Notebook: a 70-residue minibinder against an Acinetobacter hydrolase-fold protein

Target: alpha/beta hydrolase-fold protein from Acinetobacter (possibly one domain of it).

Target sequence: MPFATAFRSLDYTPADLLTGKPAQDPRNPERMSGGSADFRNVILKDIAPWVEQNVKLDAQKRALWGHSYGGLFVLDSLLDGRYFRHFFAASPSLSWADERMMQKIRAVKLVKEPQKHLWLMEGDLLTHTGTQQSANFDANGINKNREILSIFDQQGIESKFLIYPNLKHGEVFKASLLDVLLNKLY

Starting binder, the first parent sequence: MALVYLKLDPESILKVLGYSSEEIERISEKAAGKDKVVLPNLKNLDLKVFVRRRGNRIEIVVVAPEKKKS

In silico complex, binder last:
């Protein structure tokens, strides 16, 4: 396989809050989870320097986009506060691991500087599979995103929320990525 | 303007950017042992795409150039 997807559970998700260590992914027991800190270190110490040797980056424009588990990594990286200034979390998997990401966000106290920017980006339809509930509005997912906005606003993060009408979780991937690349970096 | 983009699903991202499965395969093979691969932009946007192998992972970063002034 030219591109391995098996590592997204490990690399994108925050560590167990009690142990601070990776553990079996409760959603996908055949995979590990909770390695986001290690992956972020690879980005900051290896990948980013490699990219910067080849292009000049504007330090105020370094952005991170992620969808689903990748959205958890975006939020976790915002809490970390290093390197990136713009965060695009698309349909983050907020229910994952008994809402671990929400627990982290509720407990955080962020430093005010440097200024960070967040776009939360979500579809308004439930993520049901094999059913006919296409008309069901995902109020619970929307409400969790609004709670994140409220917490981060109180802590000085410039946060915005975009709801894509009539899109499900998976459809937010393409819509949000194109929106970021075409509209939100300028 | 620069985008540092993180991912574990580079095939899905390259498909969104408009690359075919065959092109994605060639990009992955070309990226083995290379520091970067430059890809055509989406609808005339110049996007620089950096693809690098790290063990069993392939990592991709997309960098958008500064917006051109009219």
């Amino acid at each position: 396989m030219p591109f391995a997807t098996a590592f997204r559970s490990l690399d994108y998700t925050p560590a167990d809050l009690l142990t601070g260590k990776p553990a079996q992914d409760p959603r996908n027991p055949e995979r590990m989870s909770g390695g986001s800190a290690d992956f972020r270190n690879v980005i900051l110490k290896d990948i980013a320097p490699w990219v910067e040797q080849n292009v000049k980056l504007d330090a105020q424009k370094r952005a991170l986009w992620g969808h689903s588990y990748g959205g958890l990594f975006v939020l976790d990286s915002l809490l970390d506060g290093r390197y990136f200034r713009h965060f695009f979390a698309a349909s983050p998997s907020l229910s994952w691991a008994d809402e671990r990401m929400m627990q982290k966000i509720r407990a955080v106290k962020l430093v005010k500087e440097p200024q960070k920017h967040l776009w939360l980006m979500e579809g308004d339809l439930l993520t049901h599979t094999g059913t006919q509930q296409s008309a069901n509005f995902d109020a619970n997912g929307i409400n969790k995103n609004r709670e994140i906005l409220s917490i981060f606003d109180q802590q000085g993060i410039e946060s915005k929320f975009l709801i894509y009408p009539n899109l499900k979780h998976g459809e937010v991937f393409k819509a949000s990525l194109l929106d970021v690349l075409l509209n939100k970096l300028y | 303007m620069a985008l540092v983009y993180l991912k574990l699903d580079p095939e899905s991202i390259l498909k969104v950017l408009g690359y075919s499965s065959e092109e994605i395969e060639r990009i992955s093979e070309k990226a083995a042992g290379k520091d970067k691969v430059v890809l055509p932009n989406l609808k005339n946007l110049d996007l620089k795409v950096f693809v690098r192998r790290r063990g069993n992972r392939i990592e991709i970063v997309v960098v958008a150039p500064e917006k051109k002034k009219s």

The complexes described here are computer models, and each verdict on binding is read from those models rather than from any measurement.

1. The first candidate carries the substitution L8->S, in the loop after the binder's first strand. By the model, it is far more likely to bind than the parent sequence. L8 packs on target Y12, and its backbone hydrogen-bonds to the same residue. S8 keeps that backbone bond, while its side chain now rests against target W65 and F173. Nearby, binder L3 gains contact with V51, V4 with A63 and K7 with Y12; V63 lets go of L57. A small polar side chain probably suits this spot better than a bulky greasy one. S8 enters the parent sequence.

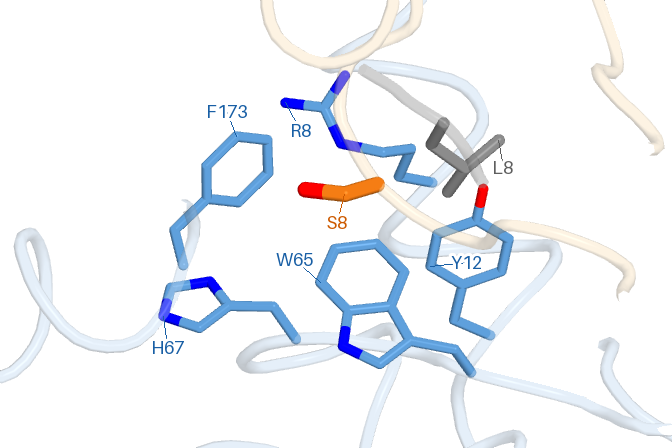
L8->S with the old binder laid onto the new pose, old side chain gray, new one orange, and target residues R8, Y12, W65, H67 and F173 blue. Only one of the repeated predictions is pictured each time, with dashes for its possible hydrogen bonds; the discussion ignores those that don't recur across predictions.

2. The next candidate has Y5->V, in the middle of strand 1. The substitution is predicted to diminish binding. In the parent sequence, Y5 packs on target I43, A48, Y83 and F84, hydrogen-bonds to Y83, and pairs backbone to backbone with A63 and W65. V5 keeps only a contact with W65. Elsewhere, K7 loses L64 and L45 loses L182. Valine is smaller and has no hydroxyl, so it likely cannot replace either the packing or the hydrogen bond of tyrosine. Y5 stays.

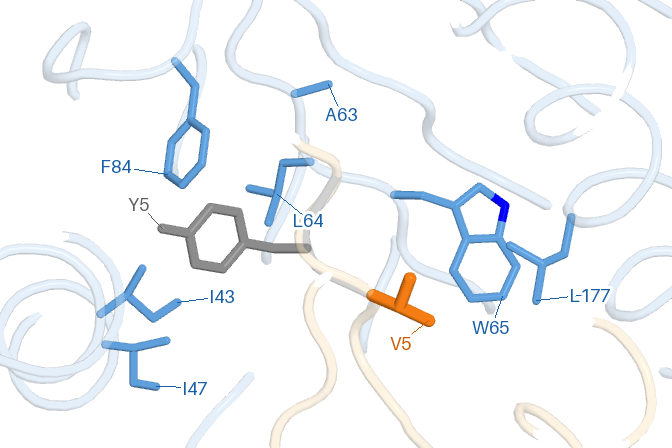
Y5->V, with target residues I43, I47, A63, L64, W65, F84 and L177.

3. Two substitutions come together here, Y5->H/S8->I. The modelled interaction gets much weaker. H5 touches target F39 and I43 but gives up A48, Y83, F84, the hydrogen bond to Y83 and the strand pairing. I8 packs on R8 and Y12 in place of W65 and F173, and the backbone bond to Y12 is gone. The binder's L3 also loses its backbone pairing with K61. Both positions lose contacts, so the drop may come from either or both; this candidate cannot separate them. The parent sequence is unchanged.

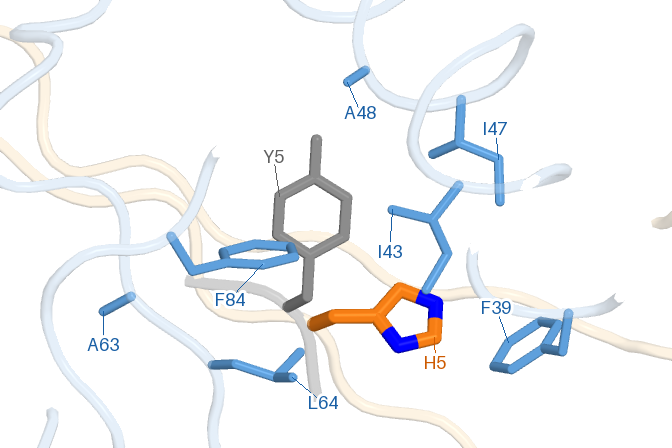
Y5->H, with target residues F39, I43, I47, A48, A63, L64 and F84.

4. This candidate tests E59->Q in strand 4. The model sees essentially no change in binding. E59 packs on target F39 and I47 while sitting near D11, which carries the same negative charge. Q59 removes the charge and keeps both packing contacts. Close by, binder R54 trades its contact with V42 for a salt bridge with D46. The like charge near D11 apparently costs little in the model, since neutralising it brings no visible gain. E59 is retained.

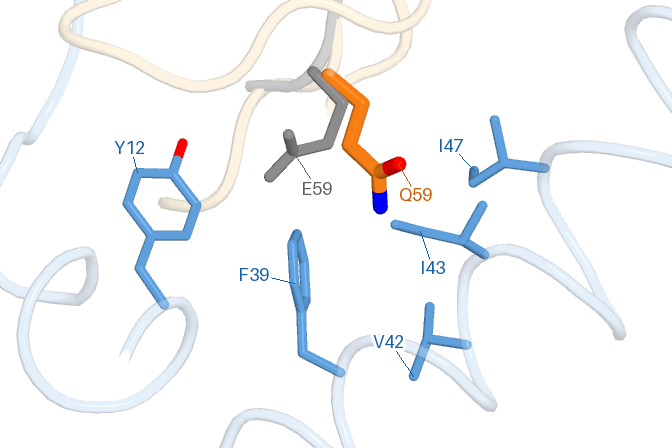
E59->Q, with target residues Y12, F39, V42, I43 and I47.

5. Another pair follows, L6->I/S8->E. Together they are expected to hurt binding badly. I6 makes the same contacts as L6, with target W65 and L177. E8 looks rich on paper: a salt bridge with R8, a side-chain hydrogen bond to the backbone of H67, packing on W65, H67 and F173, and the backbone bond to Y12 intact. Yet Y5 loses its contact with A48 and its hydrogen bond to Y83, and V4 loses A63. The new charge may disturb the neighbouring strand, but the pair leaves the cause open. Neither substitution is kept.

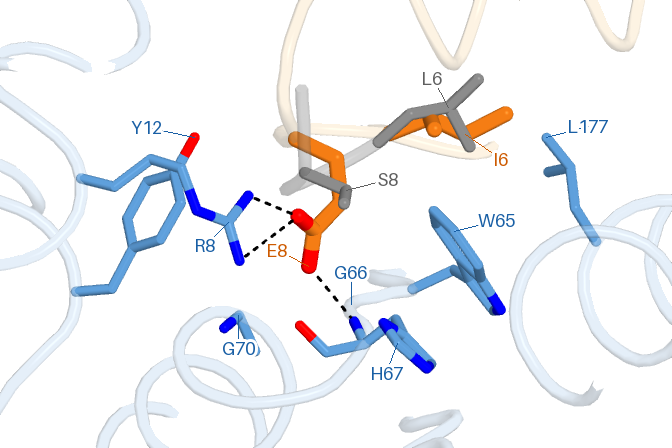
S8->E and L6->I, with target residues R8, Y12, W65, G66, H67, G70 and L177.

6. The double substitution V4->I/V37->L touches strand 1 and strand 2. The modelled interface improves. I4 holds the same target residues as V4, namely A63 and L185, with a slightly larger greasy side chain. L37, like V37, lies at the margin of W50 and hardly meets it. Small shifts appear elsewhere: E11 gains F3, R54 gains I47, and V62 loses L181. A little more hydrophobic bulk at position 4 could be what helps, though the two changes were never separated. Both I4 and L37 join the parent sequence.

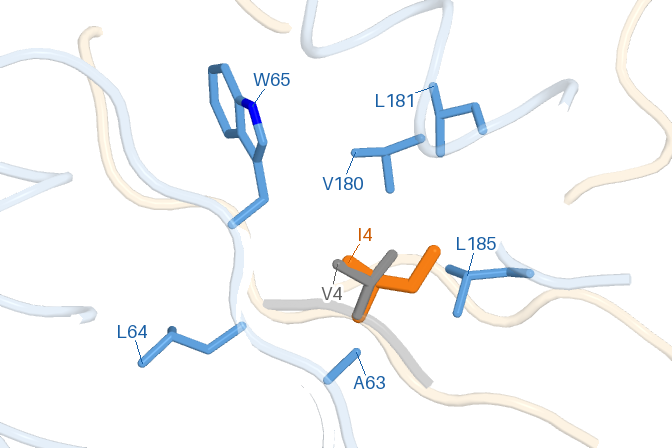
V4->I, with target residues A63, L64, W65, V180, L181 and L185.

7. Helix 2 is altered next, by S28->L. Predicted binding stays about level with the parent sequence. S28 packs on target P2 and F3, whereas L28 makes no lasting contact with the target at all. E11 also loses F3, while L3 picks up E52 and I4 picks up L64 and W65. The contacts of S28 seem dispensable in the model, and a larger greasy residue does not improve on them. S28 remains.

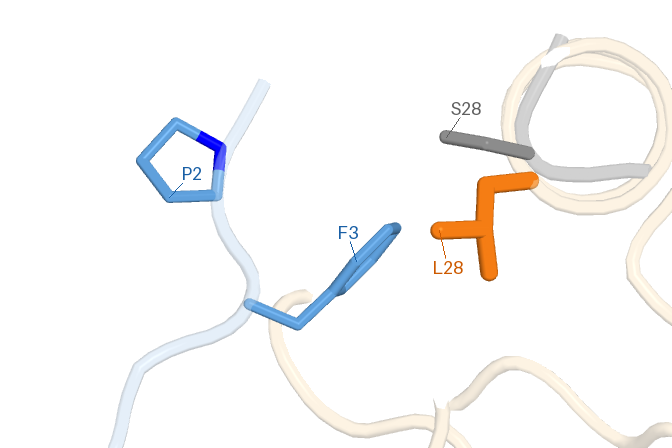
S28->L, with target residues P2 and F3.

8. Position 5 comes up again, now as Y5->A. This candidate is far less likely to bind, by the model. The binder shifts in its pose, and A5 is left with a single packing contact, to target W65. The contacts with I43, A48, Y83 and F84 disappear, as do the hydrogen bond to Y83 and the backbone pairing with A63 and W65. M1 moves from K56 and D58 to K61, A63 and H86, and L3 loses V51. Alanine is probably too small to fill the place of a tyrosine. Y5 is kept.

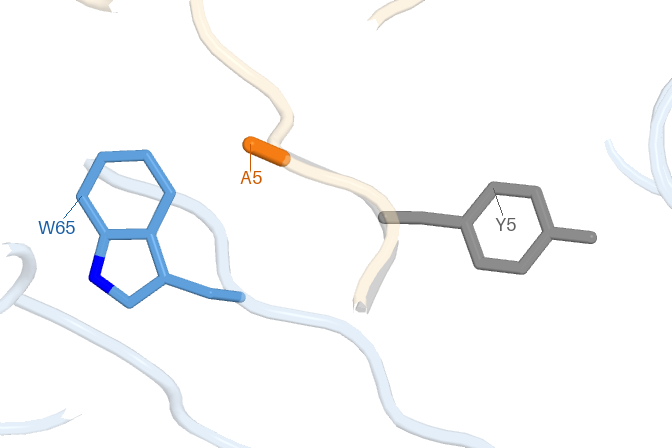
Y5->A with the old binder laid onto the new pose, and target residue W65.

9. In strand 4, V63->A trims a side chain. The substitution is predicted to boost binding. V63 packs on target V55, and A63 only grazes it. Around it, M1 forms a backbone pairing with K56, L3 gains contact with V55, and R52 gains I47 as R54 loses it. A smaller residue may leave more room for neighbours near V55, though that is an inference from the shifted contacts. A63 becomes part of the parent sequence.

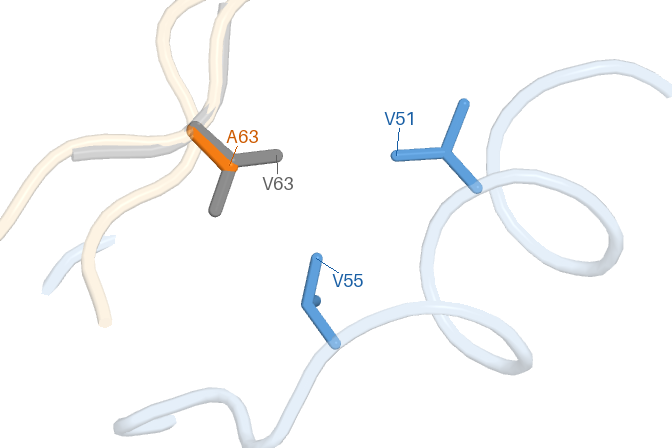
V63->A, with target residues V51 and V55.

10. The loop residue leucine 45 is replaced in L45->F. By the model, binding is neither helped nor hurt. L45 packs on target L182; F45 reaches L178 and L181 as well. The larger aromatic ring finds more greasy surface, but the extra contact earns nothing noticeable, which suggests that packing here is not limiting. The parent sequence keeps L45.

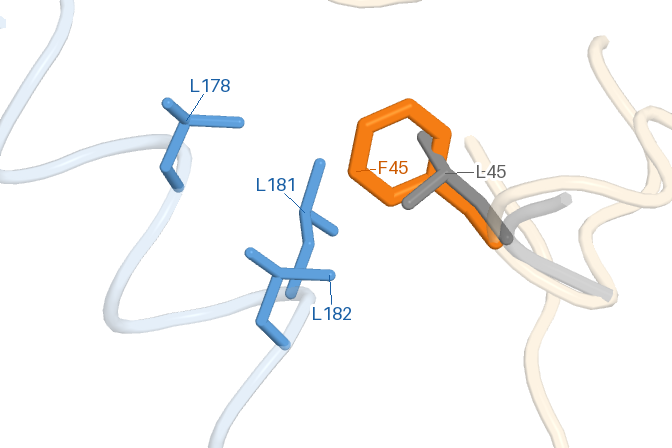
L45->F, with target residues L178, L181 and L182.

11. N56->R changes the loop between strands 3 and 4. The modelled interaction holds steady. N56 packs on target F7, and R56 does the same while adding a backbone pairing with A4. The positive charge has no acidic partner among its listed contacts, which may be why it brings no benefit. N56 is retained.

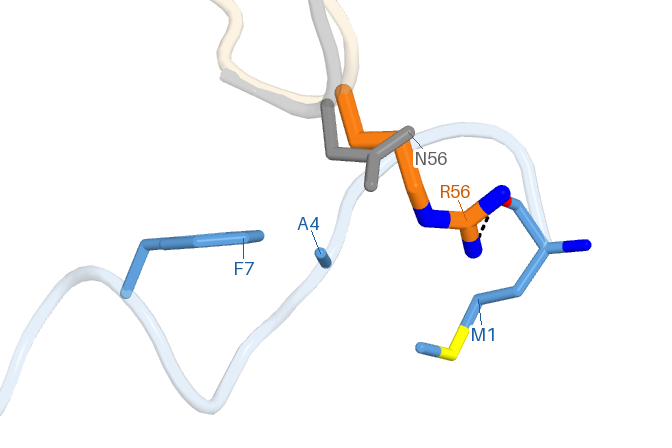
N56->R, with target residues M1, A4 and F7.

12. With R54->V, a charged residue of strand 3 turns greasy. The computed outcome is a near tie with the parent sequence. R54 packs on target V42 and forms a salt bridge with D46. V54 gives up the salt bridge but holds V42 and adds I47; R57 gains F39, and S8 loses its backbone bond to Y12. Hydrophobic contact may make up for the lost charge pair here. R54 stays in place.

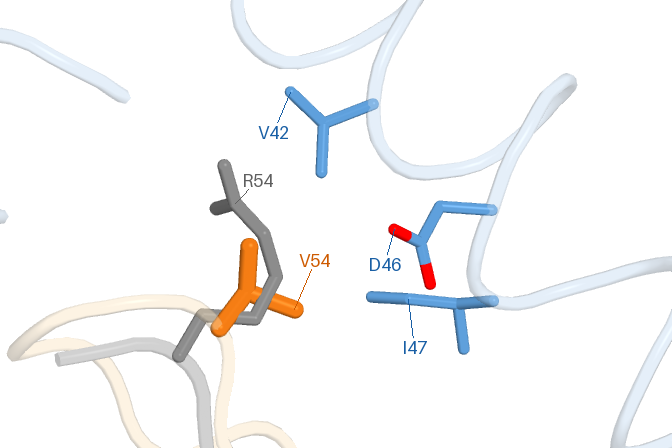
R54->V, with target residues V42, D46 and I47.

13. Two positions already altered change again in S8->E/A63->Y. Binding is predicted to fall sharply. E8 forms a salt bridge with target R8 and still packs on W65 and F173, but the backbone bond to Y12 is missing. Y63 packs on V55, and its side chain hydrogen-bonds to the backbone of K56. Meanwhile M1 loses its backbone pairing with K56 and D58. The bulk of tyrosine may crowd out M1, but the share owed to each substitution is unknown. S8 and A63 both stay.

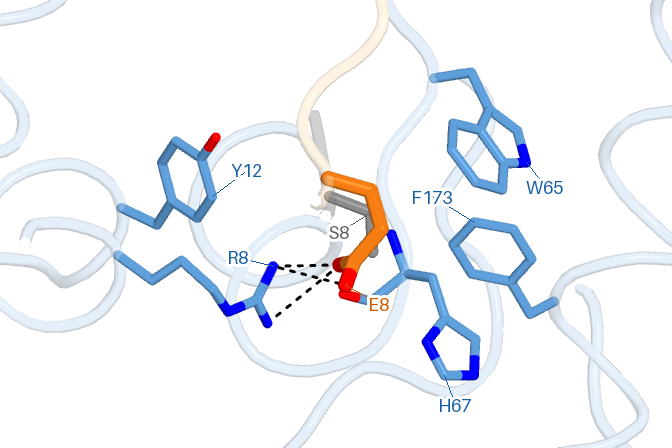
S8->E, with target residues R8, Y12, W65, H67 and F173.

14. K7->R exchanges one positive side chain for another in strand 1. The modelled interface deteriorates. R7 repeats every listed contact of K7: packing on target Y12, F39, L64 and F73, and backbone pairing with W65 and H67. S8 loses its backbone bond to Y12, but the same loss accompanied an even result with V54, so it is a poor explanation alone. The contacts do not account for the drop; the larger head group of arginine may simply fit less well. K7 remains.

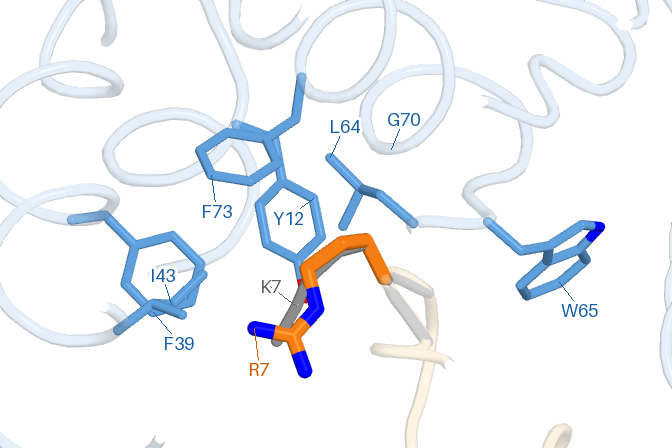
K7->R, with target residues Y12, F39, I43, L64, W65, G70 and F73.

15. Position 59 returns with E59->W. This substitution is expected to hurt binding. W59 keeps target F39 and I47 and adds V42 and I43, so it touches more than E59 does. R54 loses V42, yet it also did so with Q59, where binding held level. The contact list therefore offers no clear reason; tryptophan's size is a possible one. E59 is kept.

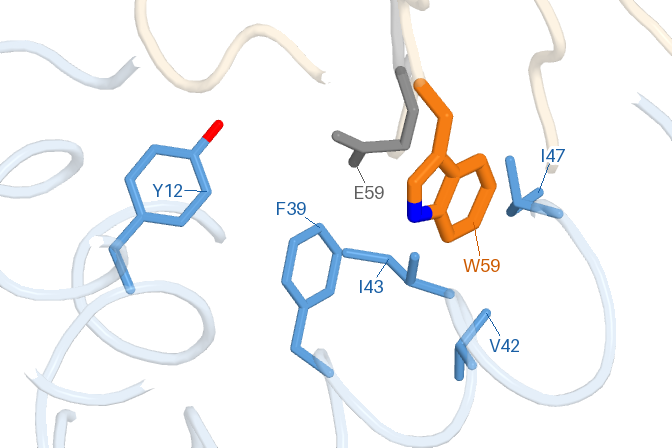
E59->W, with target residues Y12, F39, V42, I43 and I47.

16. V51->Y places an aromatic residue in strand 3. The model rates this candidate on a par with the parent sequence. V51 only skims target W50, and so does Y51. Some contacts trade places at a distance: I4 swaps Y186 for L64 and W65, A2 gains L185, L45 loses L182, and R52 loses I47. With so little target contact at position 51, a change of side chain plausibly matters little. V51 stays.

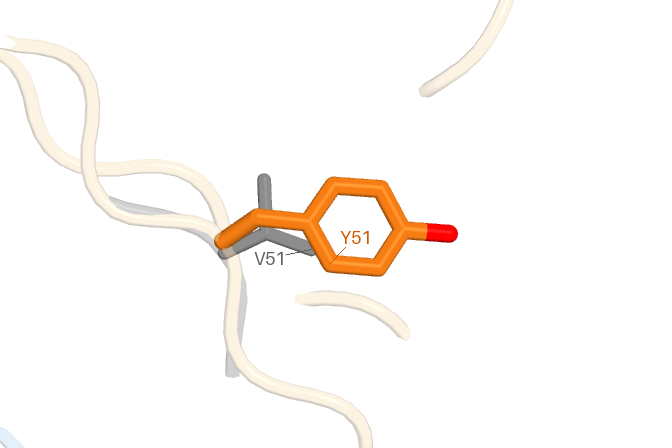
V51->Y, with no target residue close enough to be drawn.

17. L3->W enlarges a greasy residue in strand 1. The candidate is far less likely to bind, by the model. L3 packs on target V51, V55 and L57, and W3 packs on A48, V51, E52, L57 and Y83. The backbone pairing with K61 and A63 survives. Around it, M1 loses its pairing with K56, and both A2 and I4 lose Y186. Tryptophan is probably too bulky for this site, even though it touches more residues. L3 is retained.

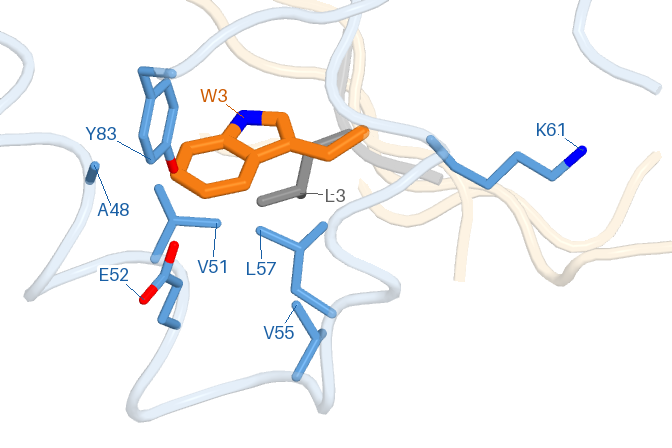
L3->W, with target residues A48, V51, E52, V55, L57, K61 and Y83.

The best candidate by prediction is thus the starting binder with L8->S, V4->I, V37->L and V63->A. Its modelled interface is confident, and it is predicted to bind far better than the start.

Final sequence: MALIYLKSDPESILKVLGYSSEEIERISEKAAGKDKLVLPNLKNLDLKVFVRRRGNRIEIVVAAPEKKKS

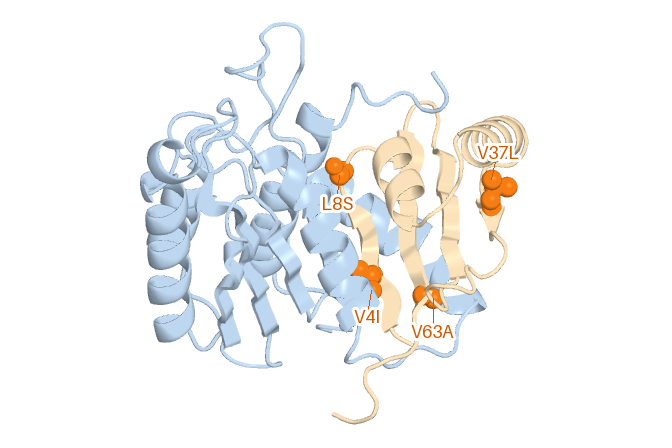
The whole final complex, target pale blue and binder pale orange, with the side chains that differ from the start as orange spheres.

What this target wants from a binder, as far as the predictions favor anything, is first of all a well-fitted strand 1. Position 5 calls for tyrosine, which combines aromatic packing on I43, A48, Y83 and F84 with a hydrogen bond to Y83. Valine and alanine both lose there, and histidine fails in company with I8. Position 3 favors leucine over tryptophan, and position 7 favors lysine over arginine, though the contacts do not show why. Isoleucine at position 4 is promising, but it was tested only alongside L37.

In the loop at position 8, beside Y12, W65 and F173, the predictions favor small, polar serine over leucine. Glutamate loses twice despite its salt bridge with R8, each time with a partner change, so the warning against it is strong but not isolated. At position 63, alanine beats valine; tyrosine there fared badly only together with E8.

Other positions are more forgiving. Residues 28, 45, 51, 54 and 56 each accepted the one change tried with no clear effect, and position 59 accepts glutamine but not tryptophan. The general caution is to avoid judging a substitution by its number of contacts: W3, W59 and F45 all touch more of the target, and none is predicted to improve binding.